A nanobody against 50S ribosomal protein L17

The target is 50S ribosomal protein L17 from an unclassified Candidatus Bipolaricaulota bacterium.

Target sequence: MDHKTKGWNLAKSSHQKQIVANLVKGLIKNGKVDTTVAKAKEASRFADRMVTLAKKGDESARRRSFSFLNDKEAVTTLFENLGERYEDRQGGYTRVLRLPPRKGDGAEMARLTFVENQ

Starting nanobody, numbered sequentially along the chain: QVQLVESGGGSVQAGGSLRLSCAASGQDSNILIMGWFRQAPGKEREGVAALNVDDGNTYYADSVKGRFTVSLDNAKNTVYLQMNSLKPEDTALYYCAAVTNVKSGTVGEKDVDYWGQGTQVTVSA

The predicted pose of the binder on its target:
Amino acid sequence: MDHKTKGWNLAKSSHQKQIVANLVKGLIKNGKVDTTVAKAKEASRFADRMVTLAKKGDESARRRSFSFLNDKEAVTTLFENLGERYEDRQGGYTRVLRLPPRKGDGAEMARLTFVENQ
Amino acid sequence: QVQLVESGGGSVQAGGSLRLSCAASGQDSNILIMGWFRQAPGKEREGVAALNVDDGNTYYADSVKGRFTVSLDNAKNTVYLQMNSLKPEDTALYYCAAVTNVKSGTVGEKDVDYWGQGTQVTVSA
Repeated sequence: MDHKTKGWNLAKSSHQKQIVANLVKGLIKNGKVDTTVAKAKEASRFADRMVTLAKKGDESARRRSFSFLNDKEAVTTLFENLGERYEDRQGGYTRVLRLPPRKGDGAEMARLTFVENQ
Repeated sequence: QVQLVESGGGSVQAGGSLRLSCAASGQDSNILIMGWFRQAPGKEREGVAALNVDDGNTYYADSVKGRFTVSLDNAKNTVYLQMNSLKPEDTALYYCAAVTNVKSGTVGEKDVDYWGQGTQVTVSA
């Protein structure tokens, strides 16, 4: 009997999770991103986690952020700007604002942004 | 530094449901993966389900796929295991586990940094 599989064998990220990672990258680089409400809420959770890692600032946190974002520019902006920006804030670094429905298919849309400091 | 506190165990009839909770407390938020192992009497401890908190990747043992769901409440640093359609074979001591670093895609019991004390799940026929 092969016993080497008694642990957790974690699956690779799904295509949907890659879409969310790209949204978080756009948010970090541009300060905002427009998408569906559902994707904005999901991206908000991951973006808040990325800011928490940036506030820790150590090499382990940088590697974890790069593993999710896979974009050196985004990680640099995250750690050099956003971590410091929210040093005195405990959670809730992003906000989801409703937008008018998208033409074409009428999708419920939202703008994901970083909250203003203070 | 991290303490893991499980809750939600108990006794249930086959076909029933239980939801386990595991709250992570402490100063260090370096946790990368949280999840569940279980150990039935006379058997080796085995991985049940896990979730990578950075990217949302999940793992489920084949014996629980479609019946168990792992989820995370990031605001509370709490991982849940929803157990549906329970079978007598699911009877075990369920341990919450947390890992801060992985060198490969497989996380064995020896790779775990923090263990909970365990919560008993008993499924009667």

All structures and effects on binding described here are computed predictions, not measurements.

The first candidate introduces T106N and G108D into the nanobody's CDR3, and predicted binding is essentially unchanged. Neither design is placed reliably on the target, so there are no contacts to interpret. The starting sequence remains the template, the leading design from which each candidate is made and against which it is judged.

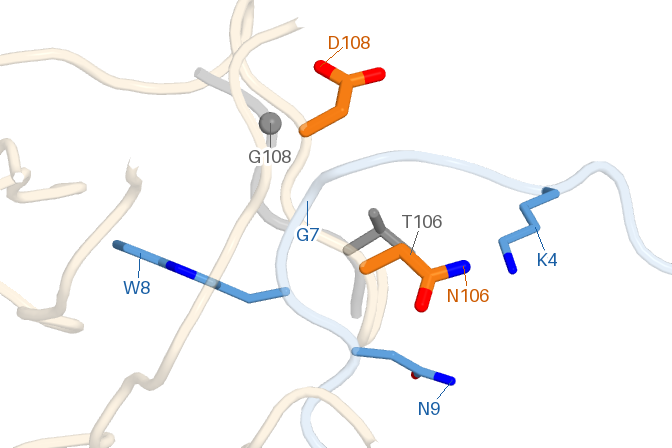
T106N and G108D with target K4, G7, W8 and N9; close-ups show old side chains in gray, new ones in orange and target residues in blue. Only one of the repeated predictions is pictured each time, with dashes for its possible hydrogen bonds; a bond that most other predictions lack is treated as absent in the text.

T100V and N101M, also in CDR3, are predicted to improve binding greatly. A well-defined complex now appears. V100 rests against target R49, T52 and L53, while M101 lies among target F46, R49, M50, L53 and F68 and hydrogen-bonds through its backbone to R64. Nonpolar side chains probably suit this largely hydrophobic helical surface better than polar ones, which are costly to strip of water. The pair shares the credit, and this candidate becomes the template.

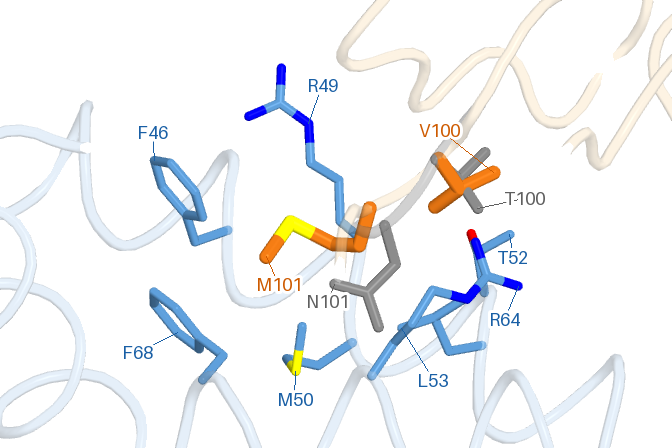
T100V and N101M, with the designs superimposed, beside target F46, R49, M50, T52, L53, R64 and F68.

With V102T and K103R in CDR3, predicted binding stays about the same. Threonine, like valine, only grazes target R64. Arginine adds contact with target R63, R64 and S67 and keeps the backbone hydrogen bond to S67, but it still holds a positive charge near R63, which may offset any gain. The template stands.

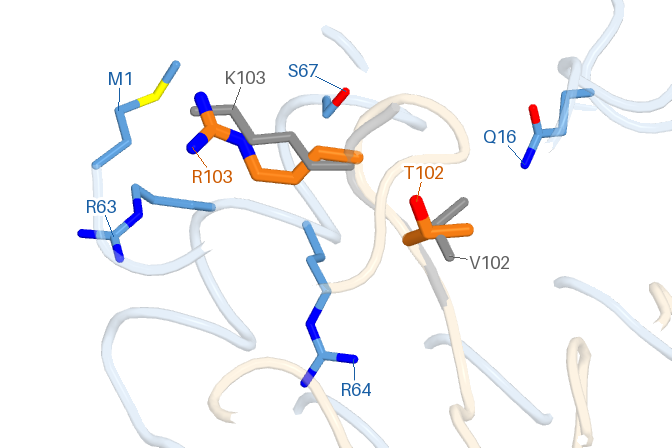
V102T and K103R with target Q16, R63, R64 and S67.

The CDR3 combination K103F, E109W and D113K underperforms severely in silico. No reliable complex remains. In the template, K103 lies near target R63 and S67, E109 has no consistent partner, and D113 forms salt bridges with target K56 and R64. Reversing that last charge is a plausible cause, although the two new aromatic residues may contribute.

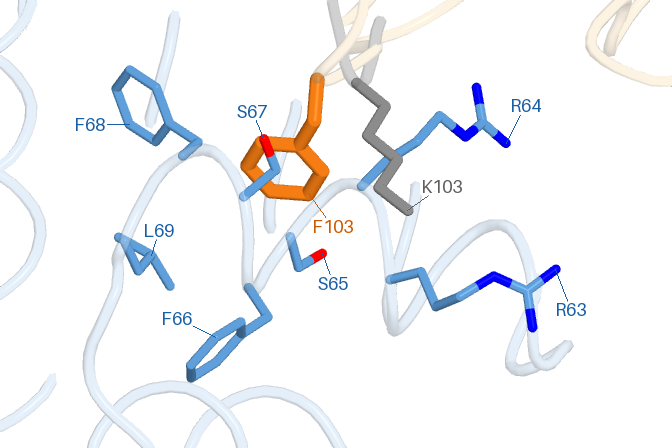
K103F, with the designs superimposed, beside target R63, R64, S67 and F68.

N30L in CDR1 is predicted to bind much worse. The asparagine contacts target D48 and R49 and hydrogen-bonds to T52. Leucine still meets D48 and makes a backbone hydrogen bond to R49, but its side chain cannot bond to T52, and nanobody D28 loses its own bond to that residue. New contacts from nanobody Q27 to target Q90 and G91 do not compensate, suggesting that this site favors a polar group.

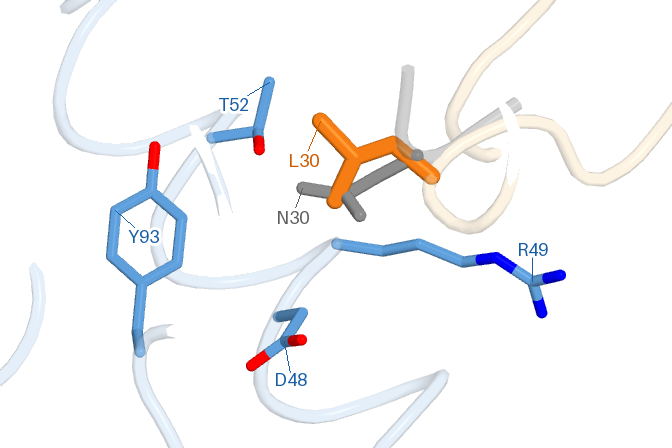
N30L with target D48, R49, T52 and Y93.

M101L in CDR3 leaves predicted binding about where it was. Leucine retains the contacts with target F46, R49, M50 and L53 and the backbone bond to R64, losing F68, while polar contacts elsewhere are both gained and lost. The site appears to accept either aliphatic side chain. The template keeps methionine.

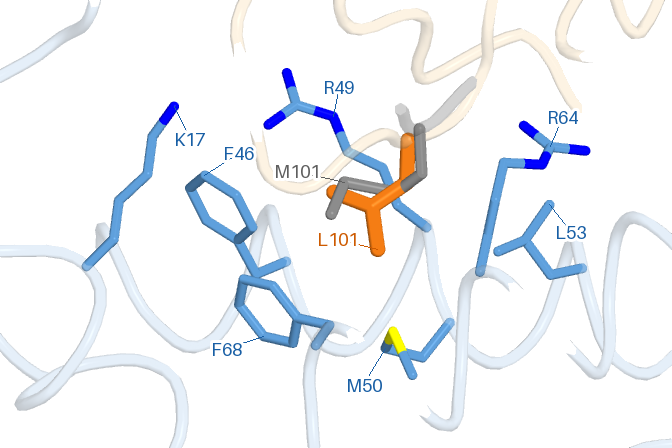
M101L with target F46, R49, M50, L53, R64 and F68.

Pairing I31V in CDR1 with D54S in CDR2 is predicted to impair binding sharply. The nanobody no longer settles into a dependable position. I31 bonds to target R49 through its backbone, which valine could also do, whereas D54 forms salt bridges with target R45 and R49 that serine cannot. Loss of the acid is the likelier explanation, though it is not tested alone.

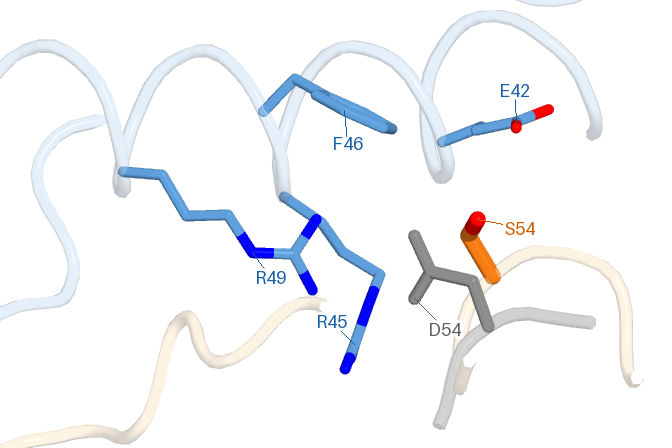
D54S with target E42, R45, F46 and R49.

V102D in CDR3 outperforms the template in silico. Where valine only brushes target R64, aspartate forms a salt bridge with target K17. The neighboring loop adjusts, with nanobody S104 taking over from K103 the backbone bond to target S67. The new charge pair probably accounts for the gain, and D102 joins the template.

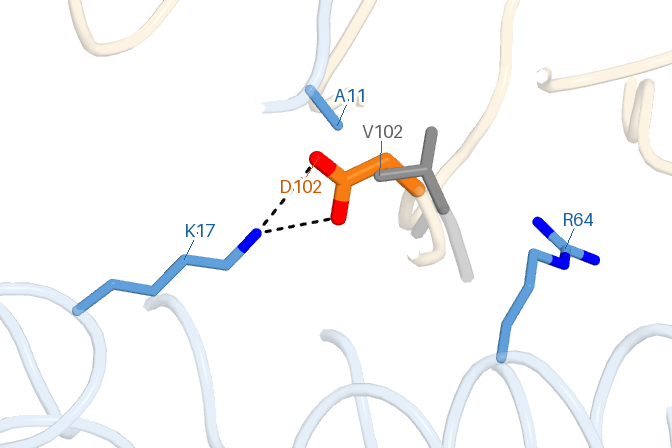
V102D with target A11, K17 and R64.

Predicted binding is greatly reduced by G35Y in CDR1 together with M101F and V107H in CDR3. The complex becomes too uncertain to describe. In the template, G35 and V107 both adjoin target W8, with V107 also bonding to its backbone, and M101 occupies the hydrophobic patch around target F46. Rings may crowd any of these sites, but their effects cannot be separated.

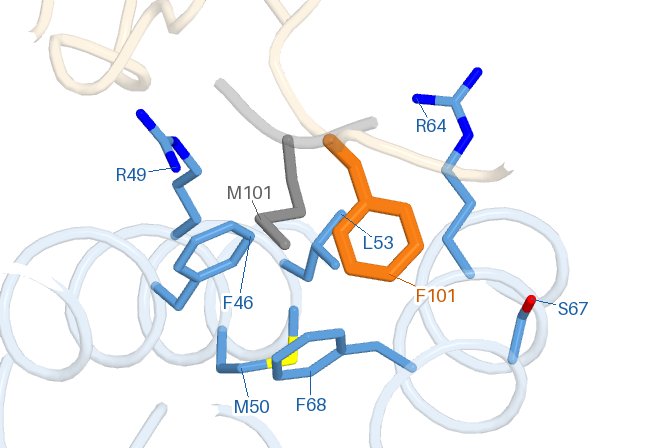
M101F with target F46, R49, M50, L53, R64 and F68.

The candidate carrying Q27S in CDR1 and G105D and G108D in CDR3 is predicted to bind better. G105 has only glancing contact with target W8 and N9. D105 instead lies along target A11, K12 and S13, makes a backbone-to-backbone bond with L10, hydrogen-bonds to the side chain and backbone of S13, and forms a salt bridge with K17. S27 has less contact with target Q90 than glutamine did, and position 108 merely skims the target before and after. The contacts point to D105 without isolating it, and all three mutations enter the template.

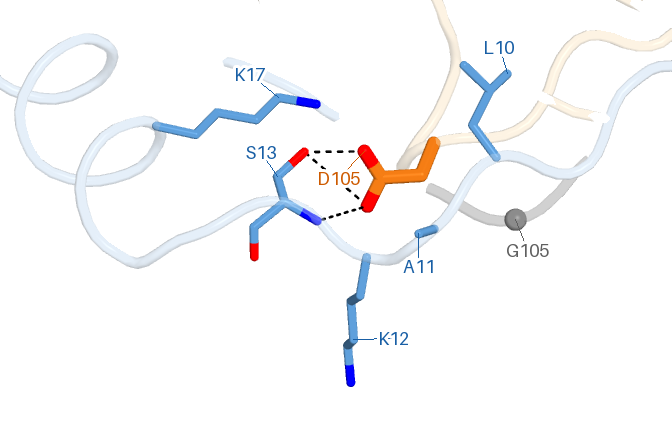
G105D, with the designs superimposed, beside target L10, A11, K12, S13 and K17.

G35S in CDR1 underperforms by a wide margin in silico. Serine touches target W8 as lightly as glycine does, but nanobody I33 loses its contact with W8 and framework residue W36 loses its backbone bond to it. Even a small side chain here may disturb the seating of the target's tryptophan.

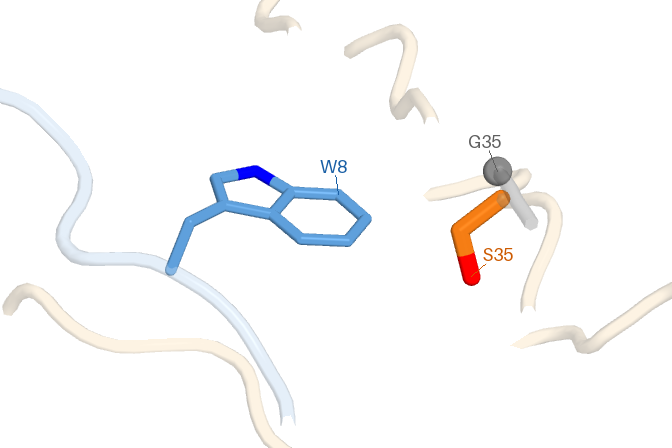
G35S with target W8.

N30T in CDR1 with D111E in CDR3 is predicted to bind far worse. In this template, N30 hydrogen-bonds to the backbone of target R45 and, through its own backbone, to R49; threonine only leans against T52. D111 bonds to target S60 and R64, whereas the longer glutamate scarcely meets R64. Both mutations preserve polarity, so the loss suggests that reach and geometry matter at one or both sites.

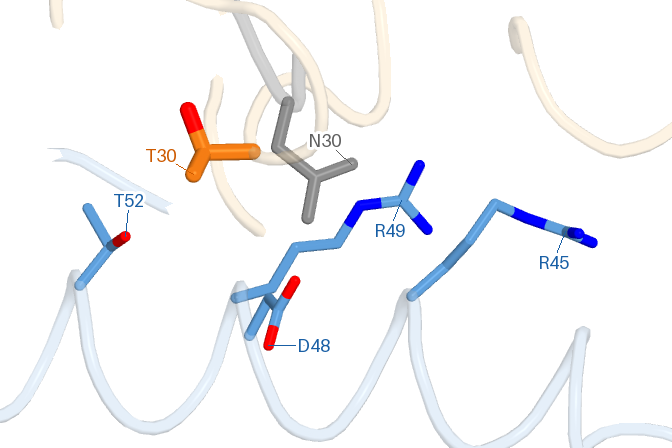
N30T with target R45, D48, R49 and T52.

A50Q in CDR2 sharply reduces predicted binding. Glutamine contacts target W8 as alanine does, but the backbone bonds from nanobody W36 to W8 and from framework G47 to target K6 disappear. The larger, polar side chain probably displaces this target loop from the body of the nanobody.

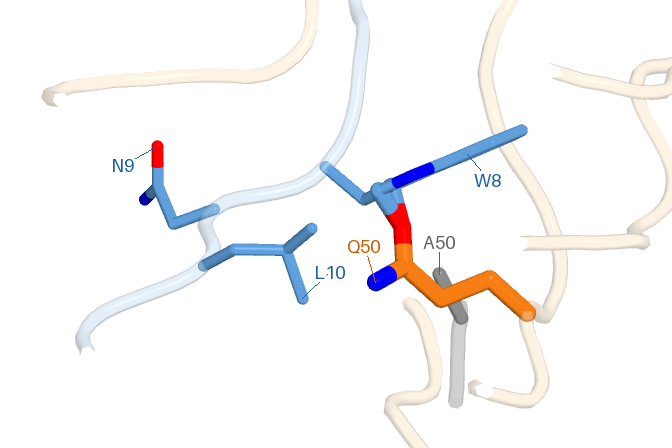
A50Q with target W8, N9 and L10.

N52D, also in CDR2, is predicted to impair binding. Asparagine makes only slight contact with target L10, while aspartate gains a salt bridge with target K12. However, nanobody D105 loses its hydrogen bonds and close contact with target S13. The new charge pair may draw the loop away from a more valuable arrangement.

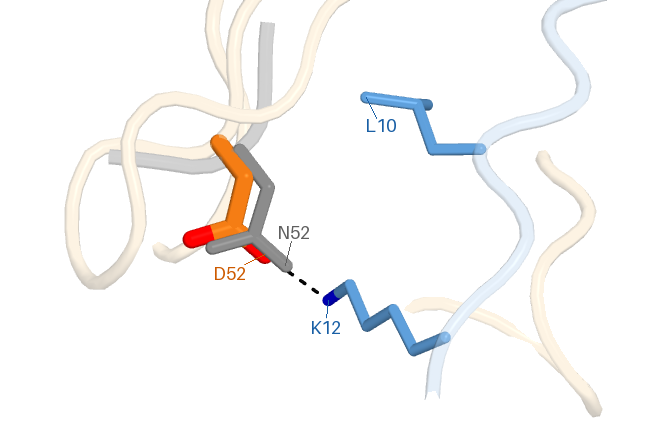
N52D with target L10 and K12.

With S104T and V107A in CDR3, predicted binding falls steeply. S104 hydrogen-bonds to target S67 through both side chain and backbone, whereas threonine finds no lasting partner. Alanine keeps the backbone bond to target W8 but lacks valine's nonpolar contact with it. The salt bridge from nanobody D102 to target K17 also goes. Either mutation could be responsible.

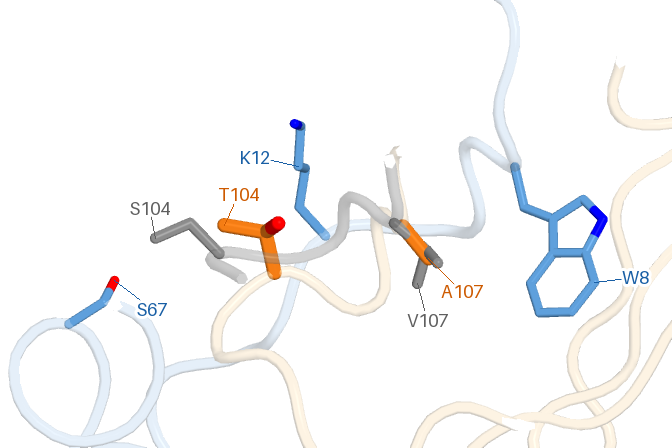
S104T and V107A with target W8, K12 and S67.

The CDR3 pair D105Q and D108S is predicted to bind much worse. Glutamine keeps the backbone bond to target L10 and contact with K12, but loses the bonds to S13 and the salt bridge with K17. Nanobody D102 and S104 also release target K17 and S67. Position 108 remains marginal with either residue, so the result is consistent with D105 holding this part of CDR3 in place.

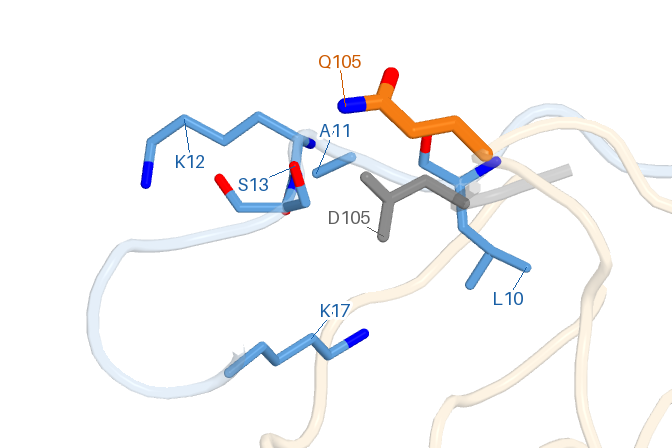
D105Q with target L10, A11, K12, S13 and K17.

N30W in CDR1 combined with D102W in CDR3 underperforms badly in silico. W30 lies against target D48 without asparagine's bonds to R45 and R49. W102 contacts target K12 and K17 but cannot form the salt bridge, and nanobody S104 loses its bonds to target S67. Added bulk appears to be a poor substitute for these polar interactions.

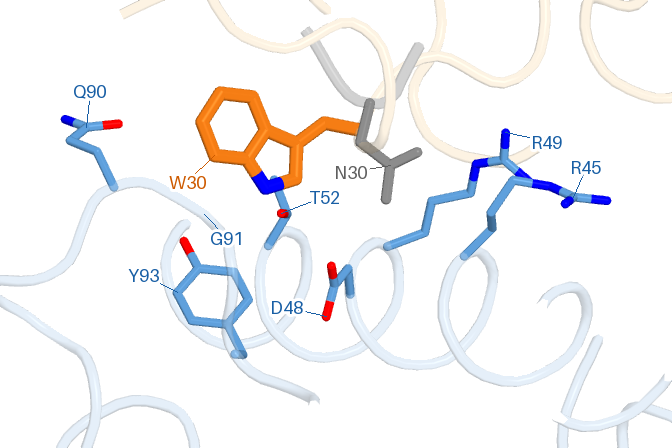
N30W with target R45, D48, R49 and T52.

Combining G35S in CDR1, Y59H in CDR2 and D102L in CDR3 reduces predicted binding. Histidine keeps tyrosine's contacts with target W8 and L10 but loses N9. Leucine gives up the salt bridge with target K17 for faint contact with L10 and R64. S35 again only grazes target W8, and nanobody I33 and W36 again lose hold of it. The contacts do not clearly explain why the decline is milder than with G35S alone.

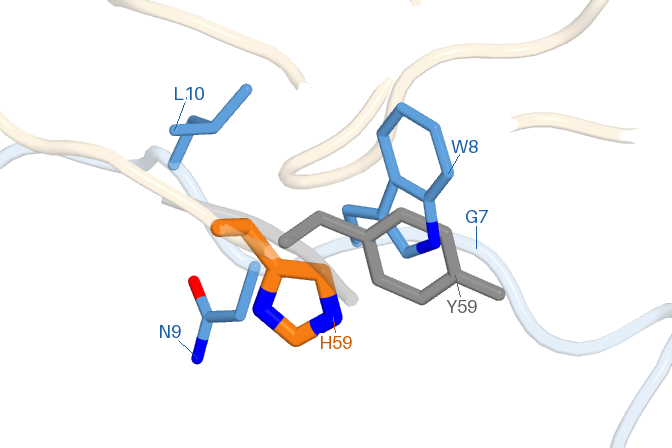
Y59H with target G7, W8, N9 and L10.

The best design overall carries Q27S, T100V, N101M, V102D, G105D and G108D. It has a confidently modelled interface and is predicted to bind far better than the starting nanobody.

Final sequence: QVQLVESGGGSVQAGGSLRLSCAASGSDSNILIMGWFRQAPGKEREGVAALNVDDGNTYYADSVKGRFTVSLDNAKNTVYLQMNSLKPEDTALYYCAAVVMDKSDTVDEKDVDYWGQGTQVTVSA

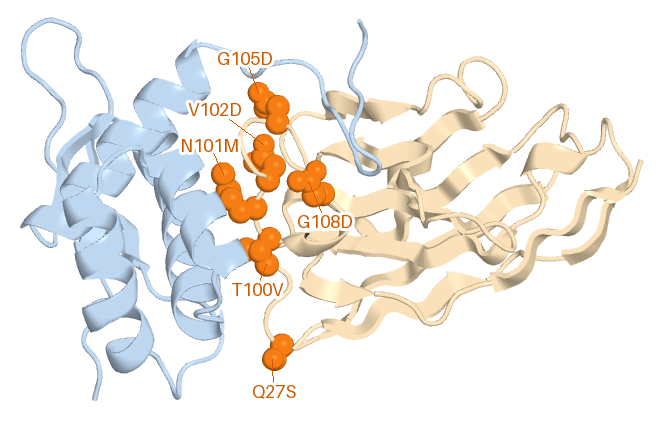
The final complex, with the target in pale blue, the nanobody in pale orange and side chains that differ from the start as orange spheres.

On the target's helical face, the predictions favor aliphatic side chains surrounded by well-placed polar ones. Nanobody V100 and methionine or leucine at 101 cover the patch around target F46, M50, T52 and L53. Acidic residues meet the basic surroundings: nanobody D54 pairs with target R45 and R49, D113 with K56 and R64, and D102 and D105 with K17. Short hydrogen-bonding side chains are favored at nanobody N30, S104 and D111, facing target R45, S67 and S60 respectively.

At the target's N-terminal loop, the predictions favor room for W8. This means glycine at nanobody position 35 and alanine at 50, with nonpolar contact from I33, F37, Y59 and V107 and intact backbone bonds from W36, G47 and V107. The changes they disfavor are crowding this site, replacing N30, removing or reversing the paired acids, and adding a salt bridge at the expense of existing hydrogen bonds, as with N52D.